# A minibinder against RuvC from Actinomycetes

A tryptophan, its broad indole ring ringed by binder side chains, is the landmark of this site on the crossover junction endodeoxyribonuclease RuvC from Actinomycetes. All structures and outcomes here come from computational prediction, and none has been confirmed by experiment.

Target: MRVLGVDPGLTRCGIGVVEGVPGRPLRMIAVGVIRTPSGDPIHQRLLTIQTELEDWLHHHDPDAIAVERMFARGDVSTIMGTAQASAVPMLAAARRGIPLALHTPSEVKAAVTGNGRADKAQVTAMVMRVLSLQERPTPADAADALALAICHVWRGGAAARLAGAVDDNRVADALDAARRQQRATPNRWEQAVAEHRAGGGNQAVAAARRQAVRRGSGIR

Starting binder, 87 residues: SDEAFDLVFEIAEKLSPETREAYYDYMKENVILDDDDPDFPFRVSIATLQFFYENGIDLDLDYSEDIIDPDELIEAKLRAIKEKLLQ

Structure prediction before any mutation:
Amino acid sequence: MRVLGVDPGLTRCGIGVVEGVPGRPLRMIAVGVIRTPSGDPIHQRLLTIQTELEDWLHHHDPDAIAVERMFARGDVSTIMGTAQASAVPMLAAARRGIPLALHTPSEVKAAVTGNGRADKAQVTAMVMRVLSLQERPTPADAADALALAICHVWRGGAAARLAGAVDDNRVADALDAARRQQRATPNRWEQAVAEHRAGGGNQAVAAARRQAVRRGSGIR
Amino acid sequence: SDEAFDLVFEIAEKLSPETREAYYDYMKENVILDDDDPDFPFRVSIATLQFFYENGIDLDLDYSEDIIDPDELIEAKLRAIKEKLLQ
């Protein structure tokens, strides 16, 4: 599943593209920020966001668009600008027939860190860990867009099932392909389960065997 | 980390036998094995959290804000799940 996450804002609109499925490694496909000059008329700024977002959608062809759901927090001009900017990805999703998801900041924090009240450092550290990033995504809007995309990859399955049968078929096909690969290669998880079951009551016996091998080698 | 991996099996032992086998099957189907992947314990932990989320256990627990290390955060969440299963 490929998700394009949007952290909306007039001056800086964060975009992150993440690909994966729950339980598998996620990877960052792309990350960026759409910038508009604060001196430009509002309708031109919105058109810039739309034009650049359409390029992102064309190049990355995501299965879903996730947008951060705004809360009425901060000054009025910022709230209004964020609301106006957030309409752009919503309209793009509708025009393209792409599933749209809205996630609150608390939902994103809970999904990524396990704490709906996590601070920015905790969220950023987890984003880097989950996506195997060597450098911190900058500015903060980029990291937030990636966190939103991760949240939707992990938690969007219920919303996708409600959206329609087409998404169910894509998921079923991906799972079938993964299952065929697992059959060809020994499952490391299955090996770990077998070792756990065998090792439960017999750890002392295994240690004794290792000592006996060492002593046998040392006799010569 | 090795501690997160130990926590995963401790959690599994707290489940009913039927739920434990469902969990093992879920992990078998959803955890891709790469022989050289150093992140295997972390991926197992994330998939474990996903299993509980899909089965209606979404713990928004009050963790210490001082924990920045992602592996420690995941371990804290796994410990919280284990503690809830003891209730």
């Amino acid at each position: 599943m490929r998700v394009l996450g949007v952290d909306p804002g007039l001056t800086r609109c964060g975009i992150g593209v993440v690909e994966g499925v729950p339980g598998r490694p996620l990877r960052m496909i792309a990350v960026g920020v759409i910038r508009t000059p604060s001196g430009d008329p509002i309708h031109q700024r919105l058109l810039t966001i739309q034009t650049e977002l359409e390029d992102w959608l064309h190049h990355h062809d995501p299965d879903a668009i996730a947008v951060e759901r705004m809360f009425a927090r901060g000054d009025v001009s910022t709230i209004m600008g964020t609301a106006q900017a957030s309409a752009v990805p919503m309209l793009a999703a509708a025009r393209r027939g792409i599933p749209l998801a809205l996630h609150t900041p608390s939902e994103v924090k809970a999904a990524v860190t396990g704490n709906g009240r996590a601070d920015k450092a905790q969220v950023t550290a987890m984003v880097m860990r989950v996506l195997s990033l060597q450098e911190r995504p900058t500015p903060a809007d980029a990291a937030d867009a990636l966190a939103l995309a991760i949240c939707h990859v992990w938690r969007g399955g219920a919303a996708a099932r409600l959206a329609g049968a087409v998404d169910d078929n894509r998921v079923a096909d991906a799972l079938d392909a993964a299952r065929r690969q697992q059959r060809a290669t020994p499952n490391r998880w299955e090996q770990a389960v077998a070792e756990h079951r065998a090792g439960g009551g017999n750890q002392a016996v295994a240690a004794a065997r290792r000592q006996a091998v060492r002593r046998g080698s040392g006799i010569r | 980390s090795d501690e997160a991996f130990d926590l995963v099996f401790e959690i599994a032992e707290k489940l009913s036998p039927e739920t434990r086998e469902a969990y093992y099957d879920y992990m078998k189907e959803n955890v891709i094995l790469d022989d050289d992947d150093p992140d295997f314990p972390f991926r197992v932990s994330i998939a474990t959290l996903q299993f509980f989320y899909e089965n209606g256990i979404d713990l928004d627990l009050d963790y210490s804000e001082d924990i920045i290390d992602p592996d420690e955060l995941i371990e804290a969440k796994l410990r919280a799940i284990k503690e809830k299963l003891l209730q």

Each design is compared with its parent, the best binder up to that point. Substituted residues always belong to the binder.

## The tryptophans and their surroundings

The grip of the Phe9→Tyr, Asp71→Ile variant is predicted to loosen sharply. In the parent, Phe9 of helix 1 lies against target Trp189, Ala192, Val193 and His196, while Asp71 of helix 4 pairs with target Arg129. The variant cannot be placed reliably, so neither the added hydroxyl nor the removed charge can be singled out.

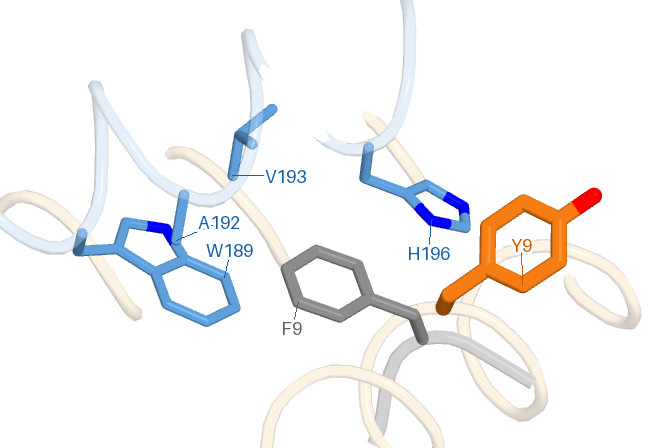
Phe9→Tyr overlaid on the parent's pose near Trp189, Ala192, Val193 and His196, with the old side chain gray, the new orange and target residues blue. Throughout, dashed lines are the polar contacts of just the one model drawn; the text counts only contacts that most of the models share.

Our model suggests that Gln50→His, in helix 3, hardly affects recognition. Glutamine touches target Pro22 and hydrogen-bonds to the backbone of target Trp154. Histidine instead rests against Trp154 as the binder moves, apparently an even trade. The parent stays.

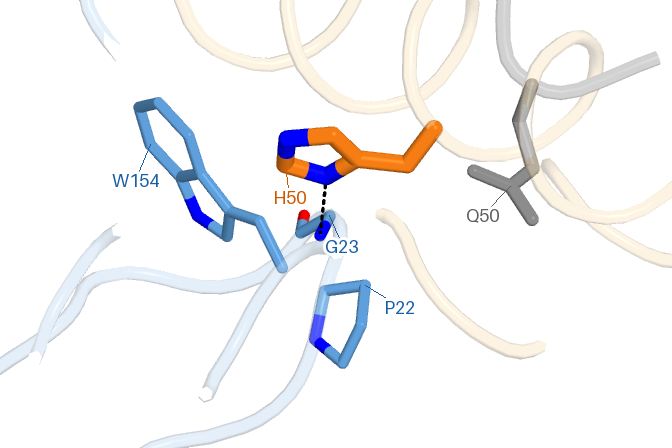
Gln50→His with target Pro22, Gly23 and Trp154.

With Arg43→Glu and Pro70→Asp, predicted affinity falls far below the parent's. Arg43 in helix 3 contacts target Pro25, and Pro70 in helix 4 sits against target Ala125, Met126 and Arg129. No dependable complex emerges. Carboxylates may be costly against these largely nonpolar contacts.

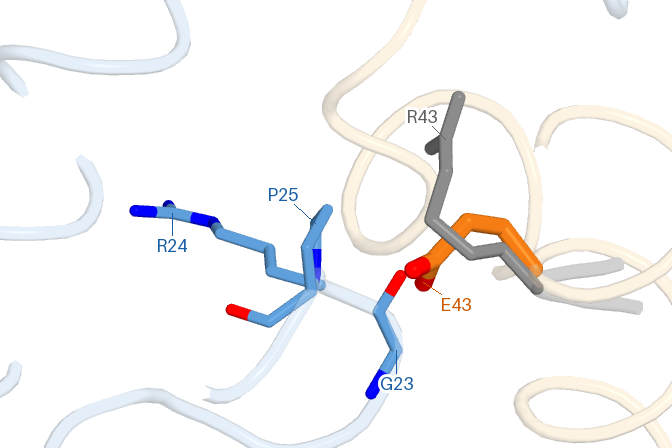
Arg43→Glu overlaid on the parent's pose beside target Gly23, Arg24 and Pro25.

Given Ile46→Leu and Lys77→Asn, the binder is expected to bind more strongly. Position 46 in helix 3 moves from target Trp154 to target Val112, Thr113 and Met126. In helix 4, a lysine close to the like-charged target Arg155 becomes an asparagine hydrogen-bonded to the Thr113 backbone. Closer packing and less repulsion could both contribute. The binder resettles, with its Leu49 reaching target Gly114 and its Gln50 reaching target Ala111. This becomes the parent.

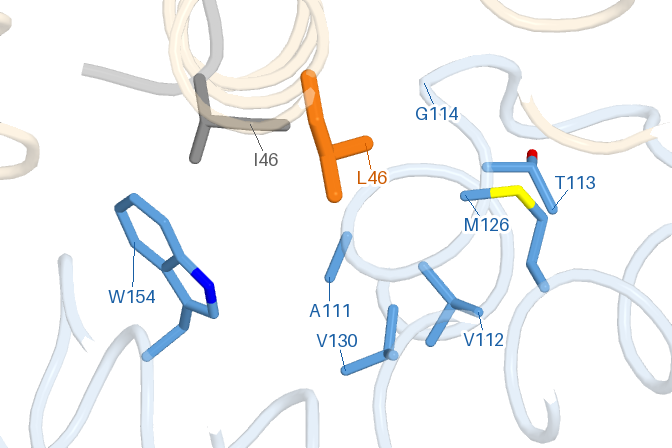
Ile46→Leu among target Val112, Thr113, Met126 and Trp154.

The modelled grip of the Ile32→Asn, Glu54→Asp variant tightens. Loop residue 32 exchanges a backbone hydrogen bond to target Asn187 for contact with target Gly23 and Arg24. The shorter acid at 54, in helix 3, keeps the salt bridge to target Arg155, and binder Tyr53 gains a hydrogen bond to target Ser106. Both substitutions carry forward, their separate contributions unknown.

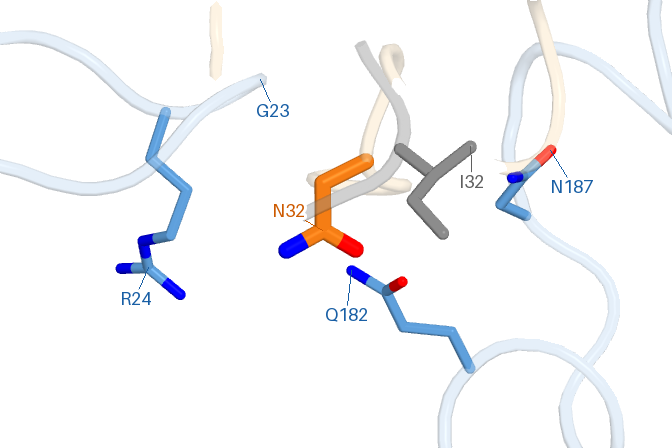
Ile32→Asn with target Gly23, Arg24 and Asn187.

Our model suggests that Met27→Leu with Gln50→His enhances recognition. Leucine in helix 2 preserves methionine's contact with target Trp189. Histidine retains glutamine's hydrogen bond to the target Ala111 backbone and adds packing against Ala111, Trp154 and Arg155. Histidine alone was neutral earlier, so the gain may reflect its altered surroundings, the leucine, or both. This is the new parent.

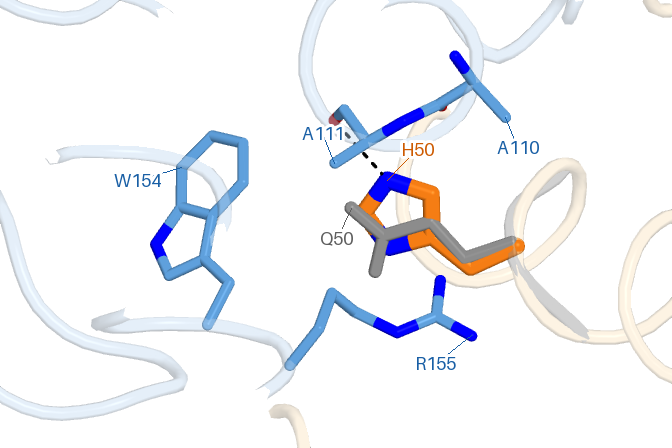
Gln50→His near target Ala111, Trp154 and Arg155, with the old binder overlaid on the new pose.

With Arg43→Met, computed affinity rises above the parent's. Arginine contacts target Gly23 and hydrogen-bonds to its backbone, whereas methionine spreads across target Gly23, Arg24, Pro25 and Trp154. A flexible, uncharged chain seems to suit this patch, fitting the earlier result with glutamate. The gain comes even though binder Asp71 loses its salt bridge to target Arg129 as the complex adjusts. Met43 joins the parent.

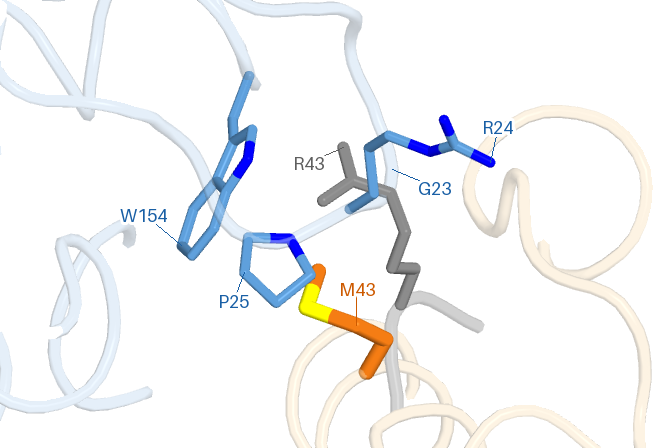
Arg43→Met against target Gly23, Arg24, Pro25 and Trp154.

## The target's glycine-containing loops

Edited by Asp60→Asn, the binder should bind about as strongly, according to the model. This loop residue loses its salt bridge to target Arg117 but keeps its backbone hydrogen bond to target Asn115. The charge appears dispensable, perhaps because binder Asp58 also pairs with Arg117. The parent is retained.

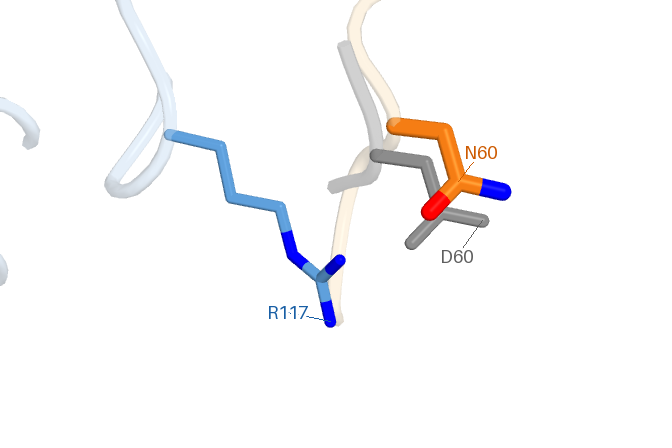
Asp60→Asn beside target Arg117.

The predicted grip of the Asn30→Ala, Leu46→Lys variant loosens greatly. Position 30 in helix 2 only grazes target Gly23 in either form. Leu46 lies against target Thr113 and Trp154, but lysine keeps only Trp154, and binder Tyr26 and Tyr53 lose their hydrogen bonds to the target. A charge in a nonpolar spot is the likelier cause, though it is not isolated.

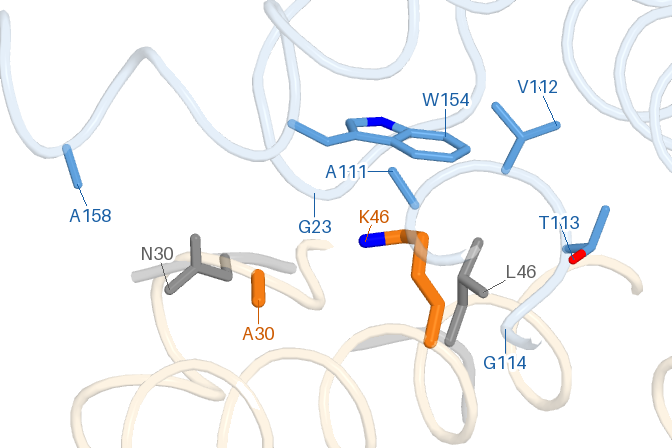
Leu46→Lys and Asn30→Ala with target Gly23, Thr113 and Trp154.

Our model suggests that Val31→Ala with Leu59→Ile hinders recognition. Both are loop positions. Residue 31 remains marginal to target Gly23, while leucine's packing against target Asn115 dwindles to light contact with Gly114, Asn115 and Arg117. Isoleucine's earlier branching may limit its reach. The pair is dropped.

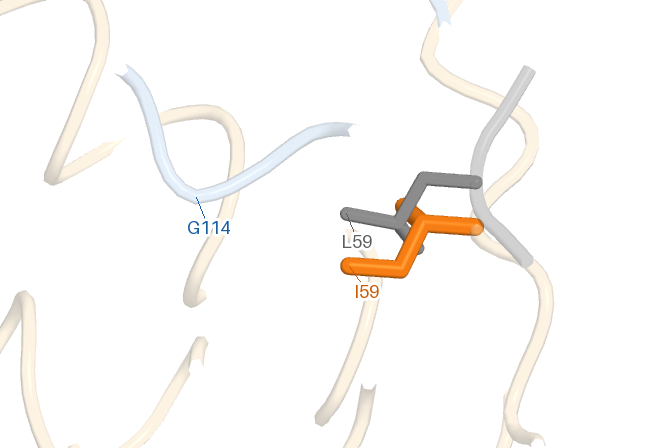
Leu59→Ile near target Gly114, with the old binder overlaid on the new pose.

With Leu46→Phe and Ile68→Val, predicted affinity drops steeply. Loop residue 68 touches target Ala121 either way. Phenylalanine adds target Val112 and Met126 to leucine's partners, yet the binder is displaced, and its Tyr26 and Asn32 lose hydrogen bonds to target Arg155 and Gly23, respectively. The ring may be too bulky, winning local contacts at the expense of the overall fit.

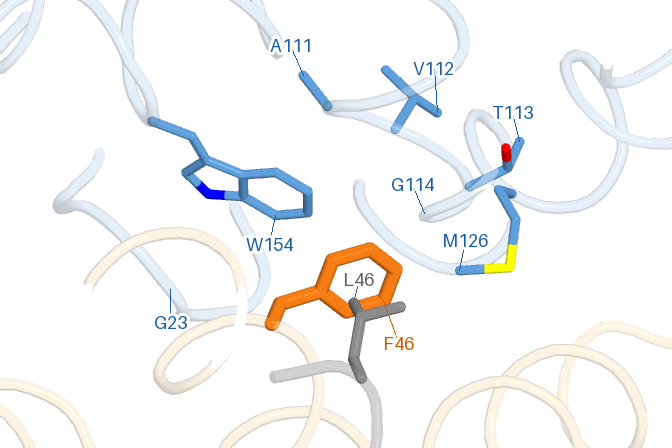
Leu46→Phe among target Val112, Thr113, Met126 and Trp154.

## The binder's amino end and the wider rim

Carrying Ser1→Ile, the binder is expected to bind much less strongly. Neither terminal residue makes a lasting contact with the target. The binder repositions and its Leu61 leaves target Arg117, but the contacts do not explain so large an effect. Serine stays.

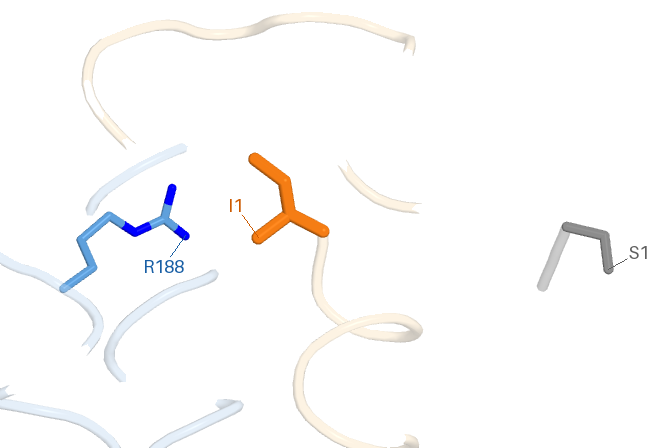
Ser1→Ile and target Arg188, with the old binder overlaid on the new pose.

The computed grip of the Asp2→Asn variant neither tightens nor loosens appreciably. Aspartate in helix 1 forms a salt bridge with target Arg220, while asparagine has no consistent partner. This peripheral ion pair seems to contribute little, and the parent stands.

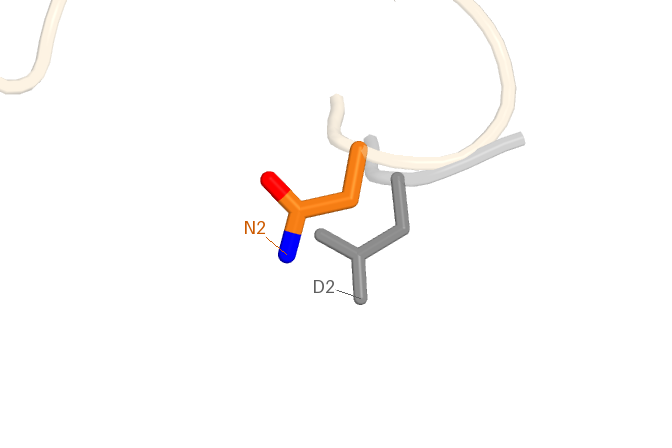
Asp2→Asn with the old binder overlaid on the new pose and no target residue close enough to draw.

Our model suggests that Phe5→Tyr with Tyr53→Gln severely hinders recognition. Position 5 in helix 1 goes from brushing target Ala212 to resting against it. In helix 3, glutamine keeps contact with target Ala110 and hydrogen-bonds to its backbone, but gives up tyrosine's bond to target Ser106. Binder Leu46 also leaves target Thr113. Tyrosine's size and reach at 53 may matter, although the substitutions are not separated.

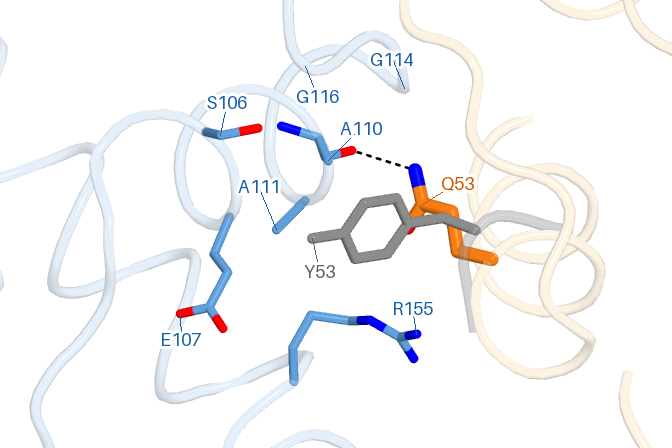
Tyr53→Gln with target Ser106, Glu107 and Ala110.

With Leu49→Ile and Ile68→Thr, modelled affinity decreases. Position 49 in helix 3 still meets target Gly114, and 68 still meets target Ala121. However, binder Leu46, Tyr53 and Leu59 lose contact with target Thr113, Ser106 and Asn115, respectively. Altered shape at 49 or added polarity at 68 may unsettle the neighboring fit.

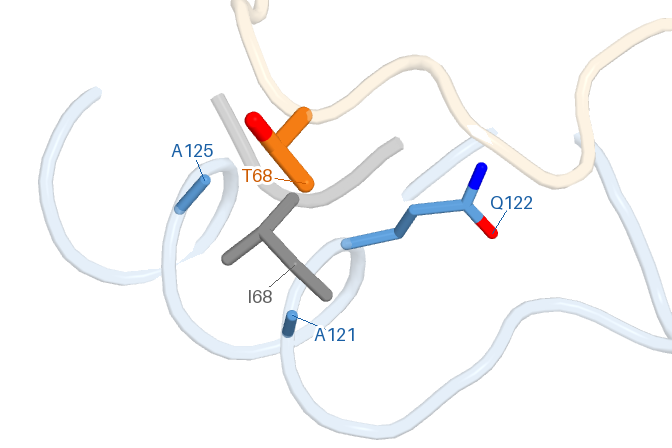
Ile68→Thr beside target Ala121, Gln122 and Ala125.

After Phe5→Met and Lys28→Ser, the binder is predicted to bind about as strongly. Phe5's faint contact with target Ala212 disappears, as does the salt bridge from Lys28 in helix 2 to target Glu190. Neither appears essential, which points tentatively to position 53 in the earlier Phe5→Tyr pair. The parent is kept.

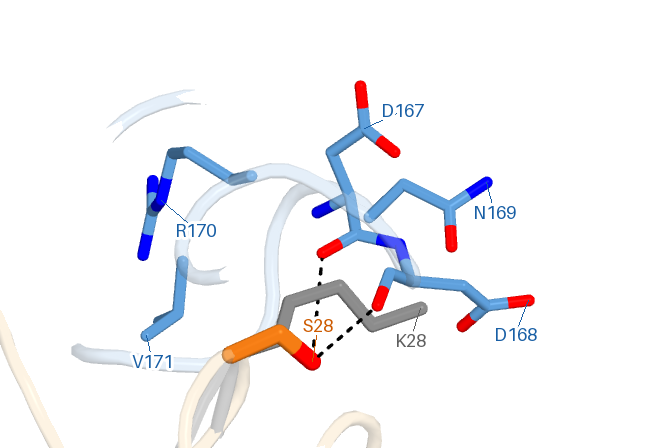
Lys28→Ser near target Asp167 to Val171, with the old binder overlaid on the new pose.

The grip of the Leu33→Ser, Leu49→Lys variant loosens markedly in the model. Loop residue 33 leaves target Arg24 and only skims target Asn187. Lys49 still meets target Gly114, but binder Tyr26, His50 and Tyr53 lose hydrogen bonds to the target. Lost hydrophobic cover and a poorly accommodated charge are both plausible causes.

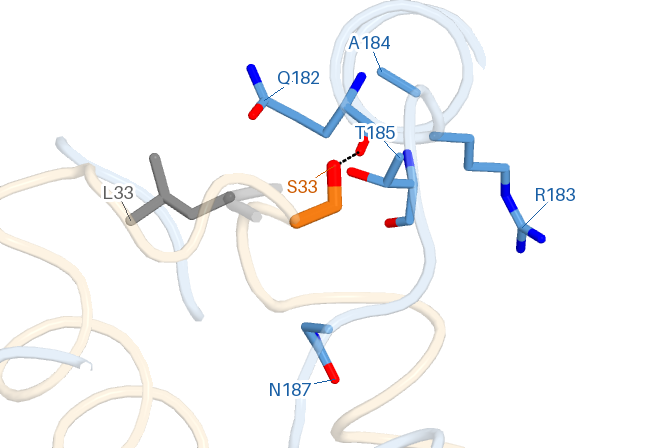
Leu33→Ser near target Gln182, Arg183 and Asn187, with the old binder overlaid on the new pose.

Our model suggests that Phe40→Tyr, in helix 3, leaves recognition essentially unaffected. Phenylalanine sits against target Trp189, while tyrosine only brushes Trp189 and Asn187. The added hydroxyl brings no evident benefit, so Phe40 stays.

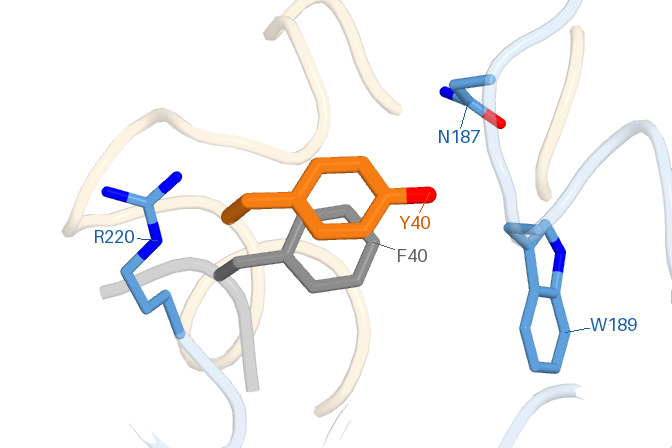
Phe40→Tyr with target Asn187, Trp189 and Arg220.

## The complete interface

The best design is the parent established by Arg43→Met, which also carries Met27→Leu, Ile32→Asn, Ile46→Leu, Gln50→His, Glu54→Asp and Lys77→Asn. Its interface is modelled with confidence, and it is predicted to bind far better than the starting binder.

Final binder: SDEAFDLVFEIAEKLSPETREAYYDYLKENVNLDDDDPDFPFMVSLATLHFFYDNGIDLDLDYSEDIIDPDELIEANLRAIKEKLLQ

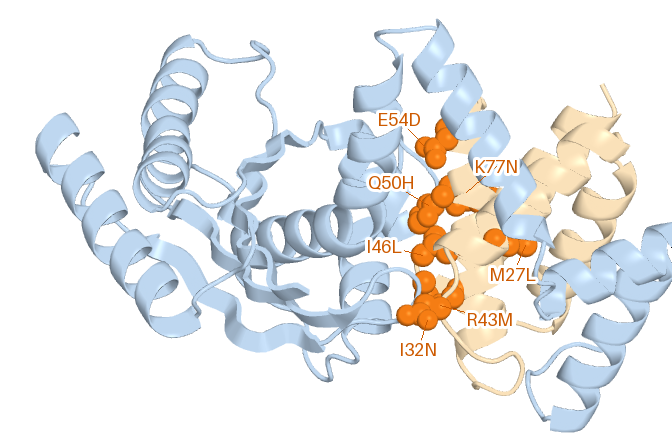
The final complex, with the target pale blue, the binder pale orange and side chains that differ from the start as orange spheres.

The predictions favor an interface centered on binder helix 3, with medium-sized nonpolar side chains: Met43 across target Gly23 to Pro25 and Trp154, Leu46 between target Thr113 and Trp154, and Leu49 against target Gly114. Beside them, the favored design has hydrogen-bonding rings, with His50 at the target Ala110 and Ala111 backbone and Tyr53 at target Ser106, plus a neutral Asn77 at the Thr113 backbone. Only Met43 shows a gain in isolation.

Around this center, binder Tyr24, Leu27 and Phe40 cover target Trp189, binder Phe42, Pro70 and Ile74 cover target Met126, and binder Asp54 pairs with target Arg155. The salt bridges from binder positions 2, 28 and 60 appear optional.

The predictions disfavor designs with a charge at 43, 46, 49 or 70, an aromatic ring at 46, isoleucine at 49 or 59, or glutamine at 53, though most of this evidence comes from paired substitutions. Above all, they favor side chains that fit their own spot while preserving the neighboring hydrogen bonds.